The surface this binder covers is mostly helical, with exposed hydrophobic side chains bordered by lysine and arginine. It belongs to an extradiol ring-cleavage dioxygenase LigAB LigA subunit domain-containing protein from Ktedonobacteria.

Target sequence: MSWKMINRILGLASVNQNFRQQLQRDPRATLEAYGFELTSEELEAICSYASLPFLQFCRRLMEDFGQDETIQ

Starting minibinder, 93 residues: SVIDEAIEAVLDFIEEQLENIAKEIKKILKGPLNKEKKKTLESLKDNLEELLFVLKAKKKKAESEEVRDRIDDLIVQAKRLIYYIEDLIEDIQ

Here is the predicted structure of the unmutated complex.
């Protein structure tokens, strides 16, 4: 549920370099422009991690919202 | 070490494969998803799971923290693509 939107954002960023760069430069504007509907918790997490290198950004969001059994 | 050098060669190959798979997914997304694209996505997922298995095996053999960290980064990358493919396939049905 909450992880489904995070997964879509991270997946798109993994395959689309323009989206990835825009997302990390200005996450609020980029998410609004692409029409992602997020909870306040999800949006705050994306914004707080946006300055991290992309794979760390992904790792933090997957830890916060994902259900990966092997993350740690 | 010689072990880590051999592992890094494998990681170079896997990294290239992950980039190629990401490009294939981007190409698939240019039009509407259909049953032909579903089959392609399923094949890409199978390839990704094979790469993930190799990454986990090489992580057990890696000697340096730097190589293990690089492997962890590639594992994250592979899992992300797998999860994205799973979401894409779900919408076709």
């Amino acid at each position: 549920m909450s992880w489904k939107m995070i997964n879509r954002i991270l997946g798109l960023a993994s395959v689309n370099q323009n989206f990835r760069q825009q997302l990390q430069r200005d996450p609020r504007a980029t998410l609004e422009a692409y029409g992602f509907e997020l909870t306040s918790e999800e949006l705050e997490a994306i914004c707080s991690y946006a300055s991290l290198p992309f794979l760390q950004f992904c790792r933090r969001l997957m830890e916060d919202f994902g259900q990966d059994e092997t993350i740690q | 070490s010689v072990i880590d050098e051999a592992i890094e060669a494998v990681l170079d190959f896997i990294e290239e494969q992950l980039e190629n798979i990401a490009k294939e997914i981007k190409k698939i997304l240019k039009g509407p998803l259909n049953k032909e694209k579903k089959k392609t996505l399923e094949s890409l997922k199978d390839n990704l799971e094979e790469l993930l298995f190799v990454l986990k095996a090489k992580k057990k053999k890696a000697e340096s923290e730097e190589v293990r960290d690089r492997i962890d980064d590639l594992i994250v990358q592979a899992k992300r693509l797998i999860y994205y493919i799973e979401d894409l396939i779900e919408d076709i049905q």

Every structure and outcome here is computed, and none comes from a binding experiment.

The binder starts with its third helix lying across the site and its first helix reaching target Val15. Each round makes substitutions in the current lead, meaning the best design so far. Residues belong to the binder unless I mark them as the target's.

Round 1 sets p.Tyr83Leu and p.Asp87Trp against the starting design, and the predicted advantage goes to the start. Tyr83 lies against target Trp3, Met62 and Asp68 and hydrogen-bonds to target Asn7 and Asp68, while Asp87 pairs with target Lys4 and Arg8. The variant cannot be placed reliably, possibly because neither replacement can supply those polar side-chain interactions.

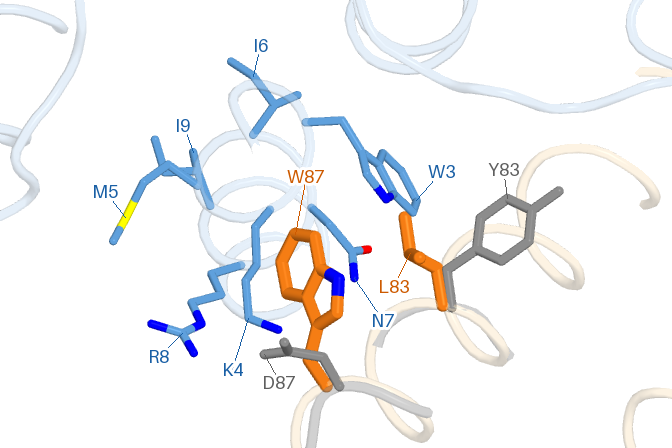
p.Tyr83Leu and p.Asp87Trp laid onto the earlier pose by target Trp3, Lys4, Asn7 and Arg8, with old side chains gray, new ones orange and target residues blue. Each close-up shows one of several predicted models, with close polar atoms joined by dashes; a bond that most other predictions lack is treated as absent in the text.

Under p.Lys56Arg and p.Asp73Leu in round 2, predicted affinity moves sharply upward, and both are kept. Position 73 gives up a salt bridge to target Arg59 but stays on target Leu55, which Gln77 now meets too. Position 56, in helix 2, has no persistent contact either way. Matching leucine with leucine is the likelier cause, though the substitutions are not tested separately.

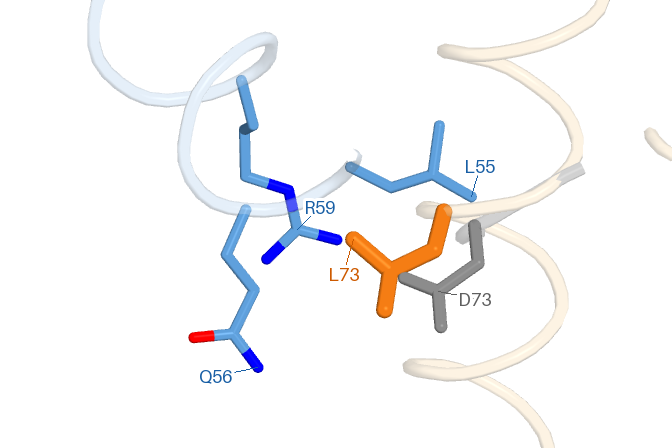
p.Asp73Leu beside target Leu55, Gln56 and Arg59.

Judged against the current lead, p.Thr40Ile with p.Arg80Pro in round 3 confers diminished predicted binding. Proline retains target Leu10 and Met62 but loses arginine's contact with target Cys58 and its hydrogen bonds to target Asn7. It may also strain helix 3. Neither residue at 40 engages the target consistently.

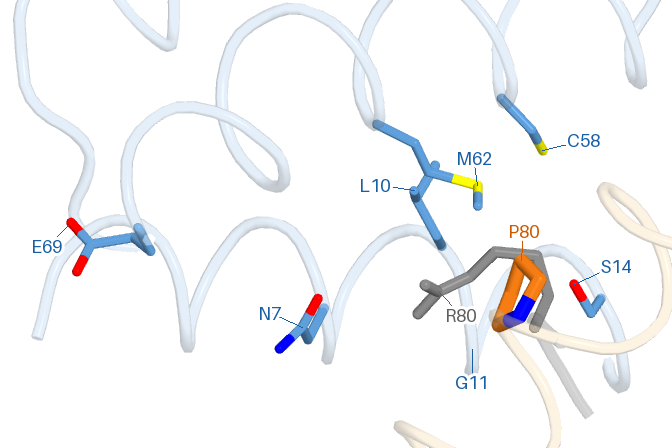
p.Arg80Pro with target Asn7, Leu10, Cys58 and Met62.

Taken alone, p.Asp87Leu in round 4 is expected to bind less tightly than the current lead. Leucine trades the salt bridge with target Arg8 for packing against target Lys4, Asn7 and Arg8. Asp91 picks up that bridge, while Arg80 shifts its hydrogen bonding from target Asn7 to target Ser14. The new packing apparently fails to pay for this rearrangement.

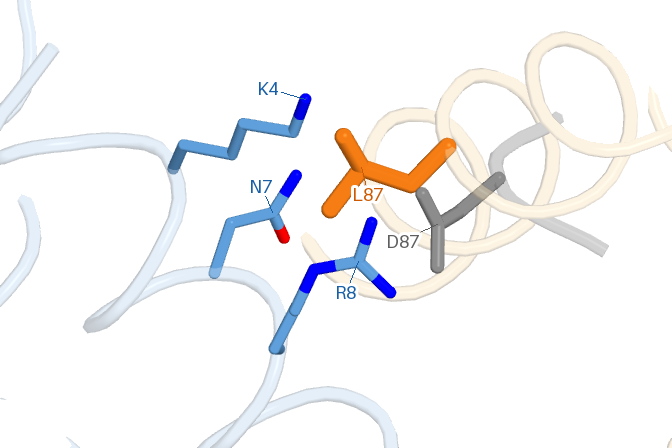
p.Asp87Leu facing target Lys4, Asn7 and Arg8.

Round 5 pits p.Arg80Gln, p.Leu81Met and p.Asp87Glu against the current lead: a large predicted advantage to the lead. The variant has no dependable placement. Glutamate preserves the charge at 87, and Leu81 only grazes target Ser14 and Val15, so I suspect the loss of Arg80's packing and hydrogen bonds, without being able to isolate it.

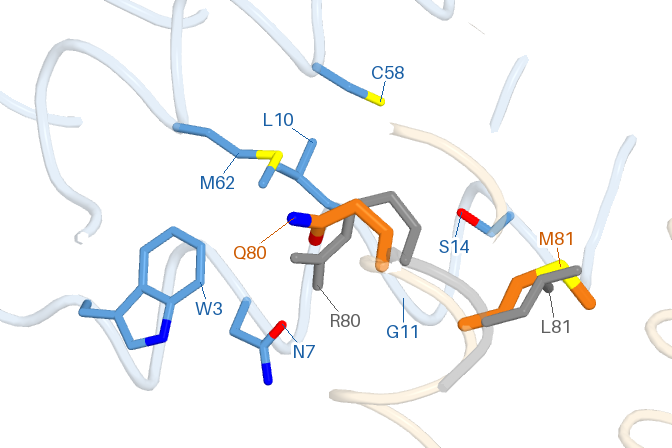
p.Arg80Gln and p.Leu81Met near target Asn7, Leu10, Ser14 and Met62.

With p.Lys79Leu in round 6, modelled affinity rises, making this the current lead. Lysine already rests on target Met62, and leucine holds that contact while adding target Thr70. A fully nonpolar side chain probably suits the methionine better than one ending in a charge.

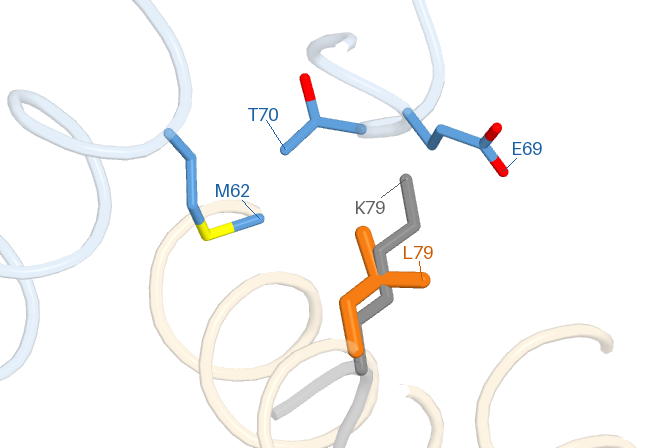
p.Lys79Leu alongside target Met62, Glu69 and Thr70.

Compared with the current lead, round 7's p.Lys59Arg and p.Leu73Ile give much weaker predicted binding. Lys59 only brushes target Ile71 and Gln72, whereas Leu73 sits on target Leu55. No trustworthy complex emerges. Isoleucine branches close to the backbone, which might spoil either the fit or the helix.

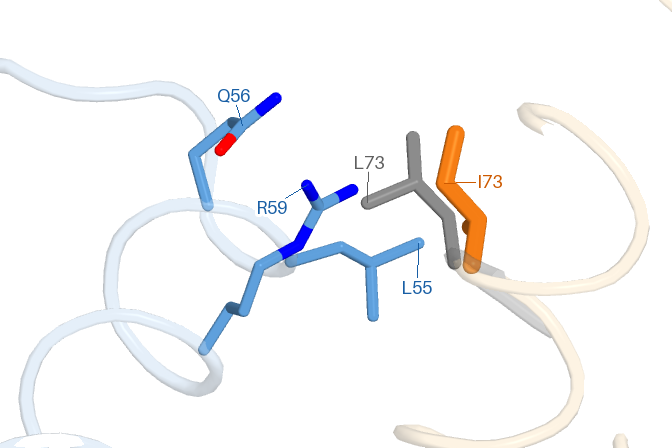
p.Leu73Ile near target Leu55, Gln56 and Arg59.

The round 8 variant, with p.Leu29Glu, p.Arg80Gln and p.Tyr84Phe, is expected to bind far less tightly than the current lead. Its position on the target is uncertain. It puts a charge near target Val15, removes Arg80, and takes the hydroxyl off the ring covering target Gly11, Leu12 and Val15. Any of these could contribute.

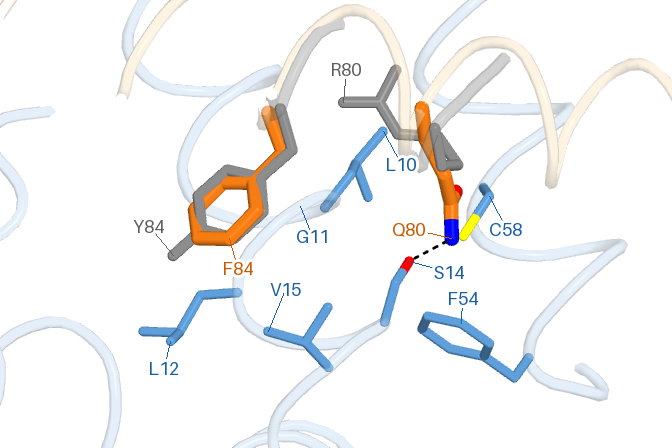
p.Arg80Gln and p.Tyr84Phe by target Leu10, Gly11, Leu12 and Val15.

Round 9 is p.Tyr83Asn versus the current lead, and predicted binding strongly favors the lead. Tyr83 rests against target Trp3, and with asparagine the binder finds no convincing orientation. Together with the leucine in round 1, this suggests that a large aromatic ring matters here.

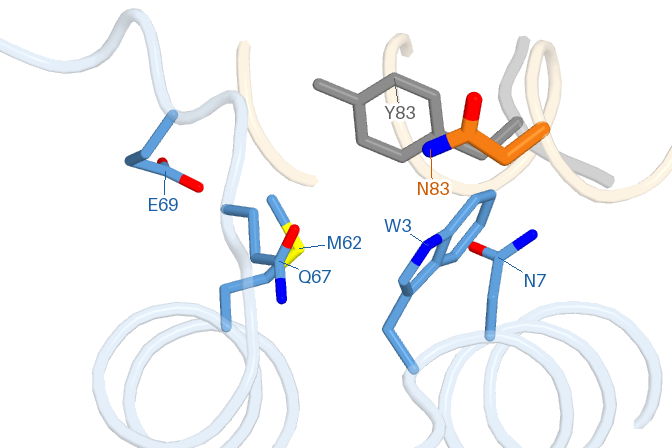
p.Tyr83Asn with target Trp3, Asn7 and Met62.

Under p.Leu79Tyr and p.Leu81Phe in round 10, computed affinity drops steeply. Tyr79 keeps target Thr70 but loses target Met62, while Phe81 settles onto target Ser14 and Val15, which leucine hardly reaches. The added contact does not rescue the pair, and either ring may be too bulky for its place.

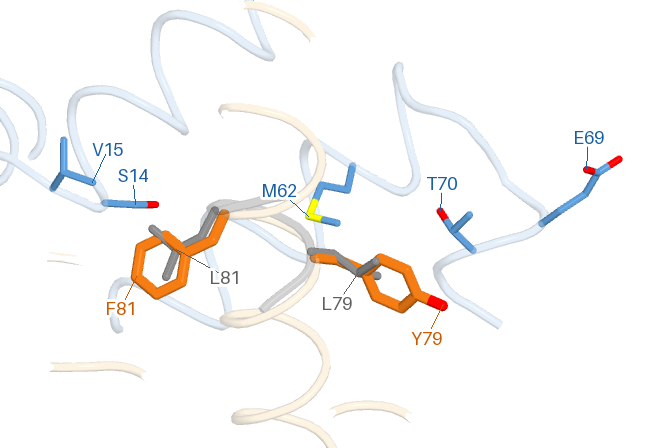
p.Leu79Tyr and p.Leu81Phe beside target Ser14, Val15, Met62 and Thr70.

Relative to the current lead, p.Leu55Met with p.Arg80Lys in round 11 greatly diminishes predicted binding. The binder's own Leu55 has no lasting target contact, and the variant cannot be positioned with confidence. If position 80 is responsible, positive charge alone does not replace arginine's packing and its hydrogen bonds to target Asn7.

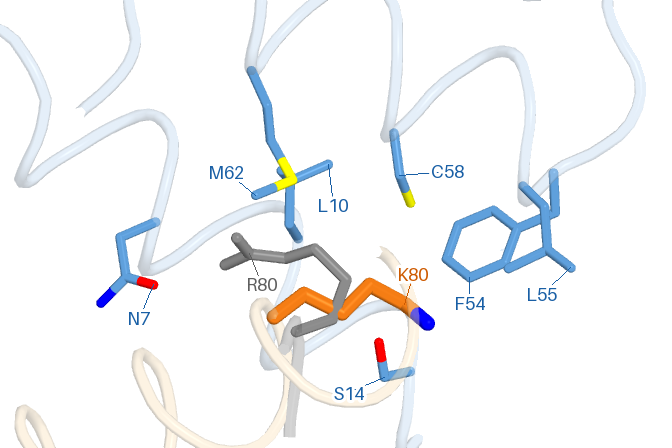
p.Arg80Lys among target Asn7, Leu10, Cys58 and Met62.

Round 12's variant, carrying p.Lys26Asn, p.Gln77Phe and p.Asp87Leu, is predicted to bind more tightly than the current lead and replaces it. Asn26 meets target Val15 more fully than lysine does, and Ala22 regains contact there. Phe77 offers target Leu55 a nonpolar ring in place of an amide, and Leu87 exchanges its salt bridge for packing on target Asn7 and Arg8. Since p.Asp87Leu alone loses in round 4, either its companions outweigh it or the changed background suits it better.

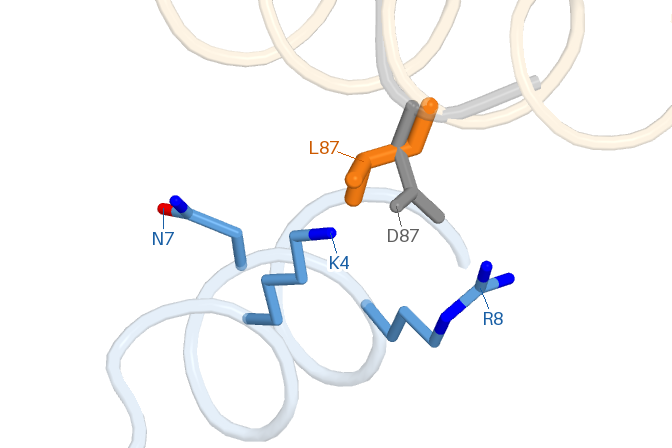
p.Asp87Leu next to target Lys4, Asn7 and Arg8.

Round 13 matches p.Asp72Thr and p.Arg80Val against the current lead: predicted advantage to the variant, so both carry forward. Thr72 replaces a salt bridge to target Arg59 with packing against target Arg59 and Ile71. Val80 keeps target Leu10 and Cys58 but lets go of target Asn7 and Met62, both of which Tyr83 now contacts. A compact hydrophobe may leave room for the tyrosine without proline's backbone strain, though Thr72 could also explain the gain.

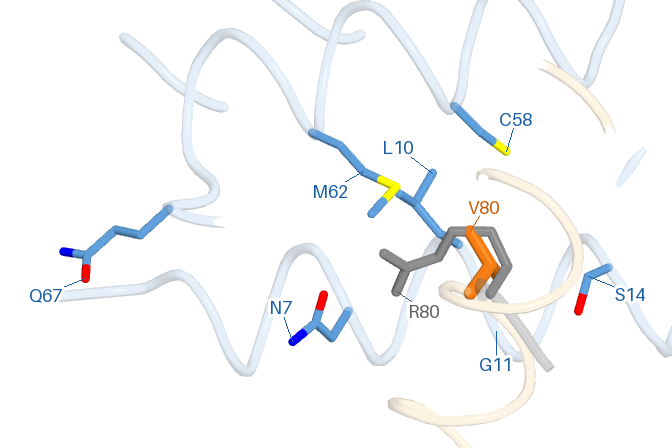
p.Arg80Val facing target Asn7, Leu10, Cys58 and Met62.

Under p.Ile25Val in round 14, predicted affinity stays about level, and the current lead keeps isoleucine. Both side chains reach target Val15 from helix 1, so the extra carbon seems to add little.

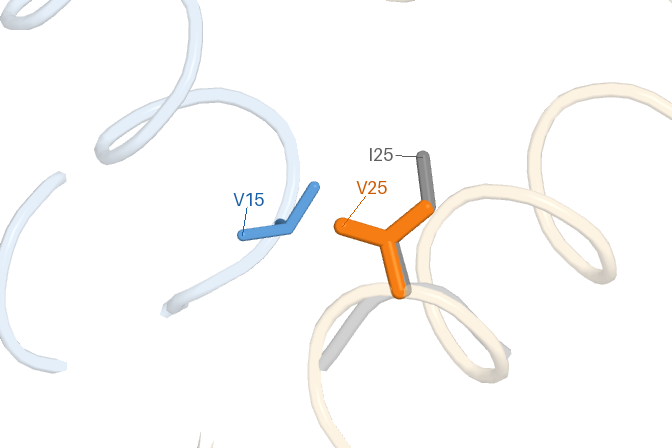
p.Ile25Val beside target Val15.

Judged against the current lead, p.Val76Leu in round 15 weakens modelled binding. Either residue contacts target Cys58, Arg59 and Met62, but with leucine the neighbors lose ground: Thr72 leaves target Arg59, Leu73 leaves target Gln56, and Leu79 leaves target Met62. The longer side chain probably props the helix away from the surface.

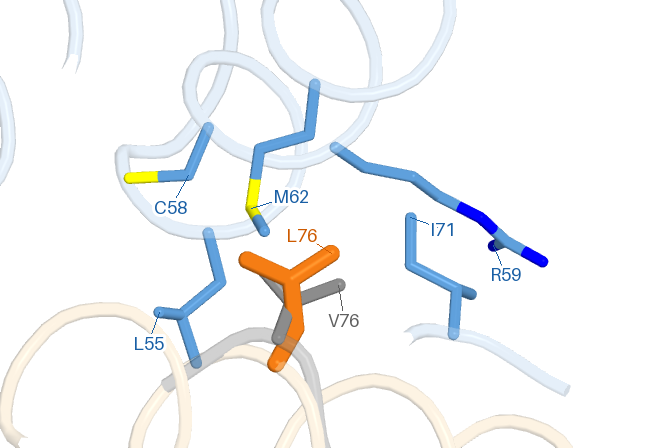
p.Val76Leu with target Cys58, Arg59 and Met62.

Taken together, p.Ala22Leu and p.Leu79Ile in round 16 are expected to leave binding far weaker than the current lead's. Ile79 still touches target Met62, but position 22 moves from target Val15 to target Ser14. Asn26, Tyr83 and Tyr84 lose target Val15, Met62 and Leu12, respectively. Bulk at 22 may be displacing the binder, although branching at 79 could share the blame.

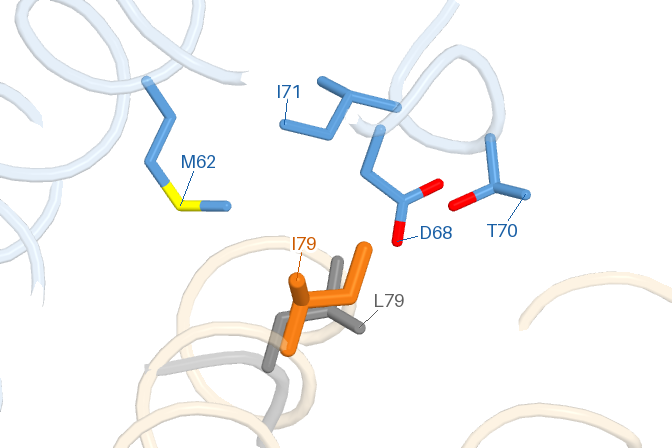
p.Leu79Ile near target Met62, Asp68, Thr70 and Ile71.

Round 17 compares p.Lys59Tyr and p.Leu73Phe with the current lead, which holds a wide predicted advantage. Tyr59 gains a firmer contact with target Ile71. Phe73 retains target Leu55 and Gln56 but loses target Arg59, and Tyr83 comes off target Met62. As in round 7, shape at 73 may matter, but both rounds also alter binder position 59.

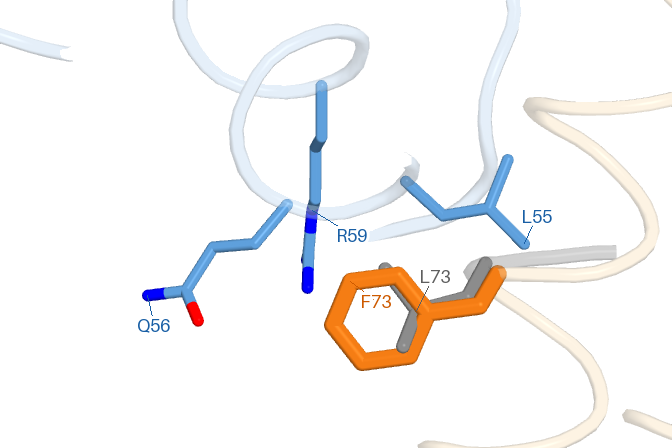
p.Leu73Phe against target Leu55, Gln56 and Arg59.

With p.Ala22Leu and p.Leu87Lys in round 18, computed affinity falls a long way. No reliable arrangement is found. Leu87 lies along target Lys4, Asn7 and Arg8, where a lysine would plausibly be repelled, but p.Ala22Leu also features in round 16's large loss and may be enough by itself.

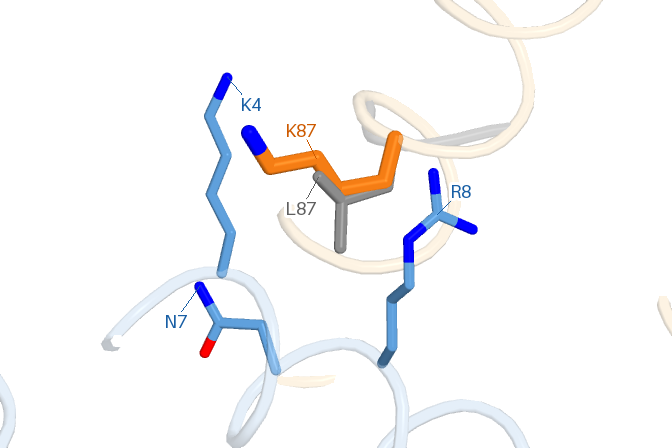
p.Leu87Lys laid onto the earlier pose by target Lys4, Asn7 and Arg8.

The best design overall comes from round 13 and is predicted to bind far better than the start, with a confidently modelled interface. It carries p.Lys26Asn, p.Lys56Arg, p.Asp72Thr, p.Asp73Leu, p.Gln77Phe, p.Lys79Leu, p.Arg80Val and p.Asp87Leu.

Final sequence: SVIDEAIEAVLDFIEEQLENIAKEINKILKGPLNKEKKKTLESLKDNLEELLFVLRAKKKKAESEEVRDRITLLIVFALVLIYYIELLIEDIQ

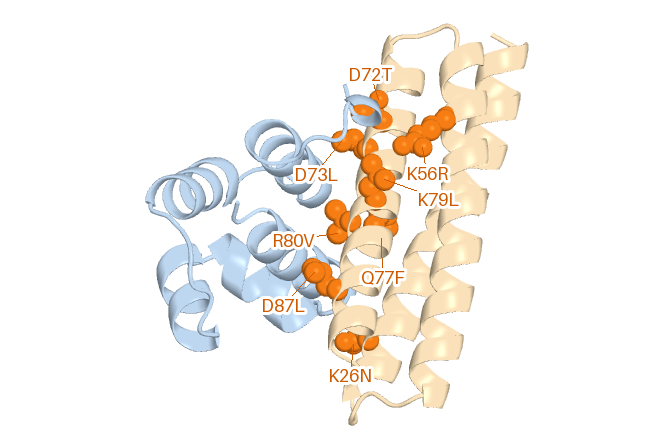
The final complex, with the target pale blue, the binder pale orange and side chains that differ from the start as orange spheres.

For this target, the predictions favor a closely fitted, largely nonpolar face on helix 3. Leu73 and Phe77 cover target Leu55, compact valines at 76 and 80 meet target Cys58, and Leu79 rests on target Met62. Of the retained substitutions, only the leucine at 79 shows a benefit in isolation. Further along, the preferred design keeps Tyr83 against target Trp3 and Tyr84 over target Gly11, Leu12 and Val15.

Polar contacts sit at the edges. Glu90 and Asp91 pair with target Lys4 and Arg8, beside the packing of Leu87. Thr72 meets target Arg59 and Ile71, and Arg56 ends up hydrogen-bonded to target Thr70. Helix 1 surrounds target Val15 with Ala22, Asn26 and either isoleucine or valine at 25.

The clearest things to avoid are lengthening Val76 and swapping the ring at 83 for a small polar group. Combined substitutions also argue, less directly, against leucine at 22, isoleucine or phenylalanine at 73, rings at 79 and 81, proline, glutamine or lysine at 80, and positive charge at 87. The predictions reward hydrophobic side chains sized to fit, so that the neighboring contacts stay in place.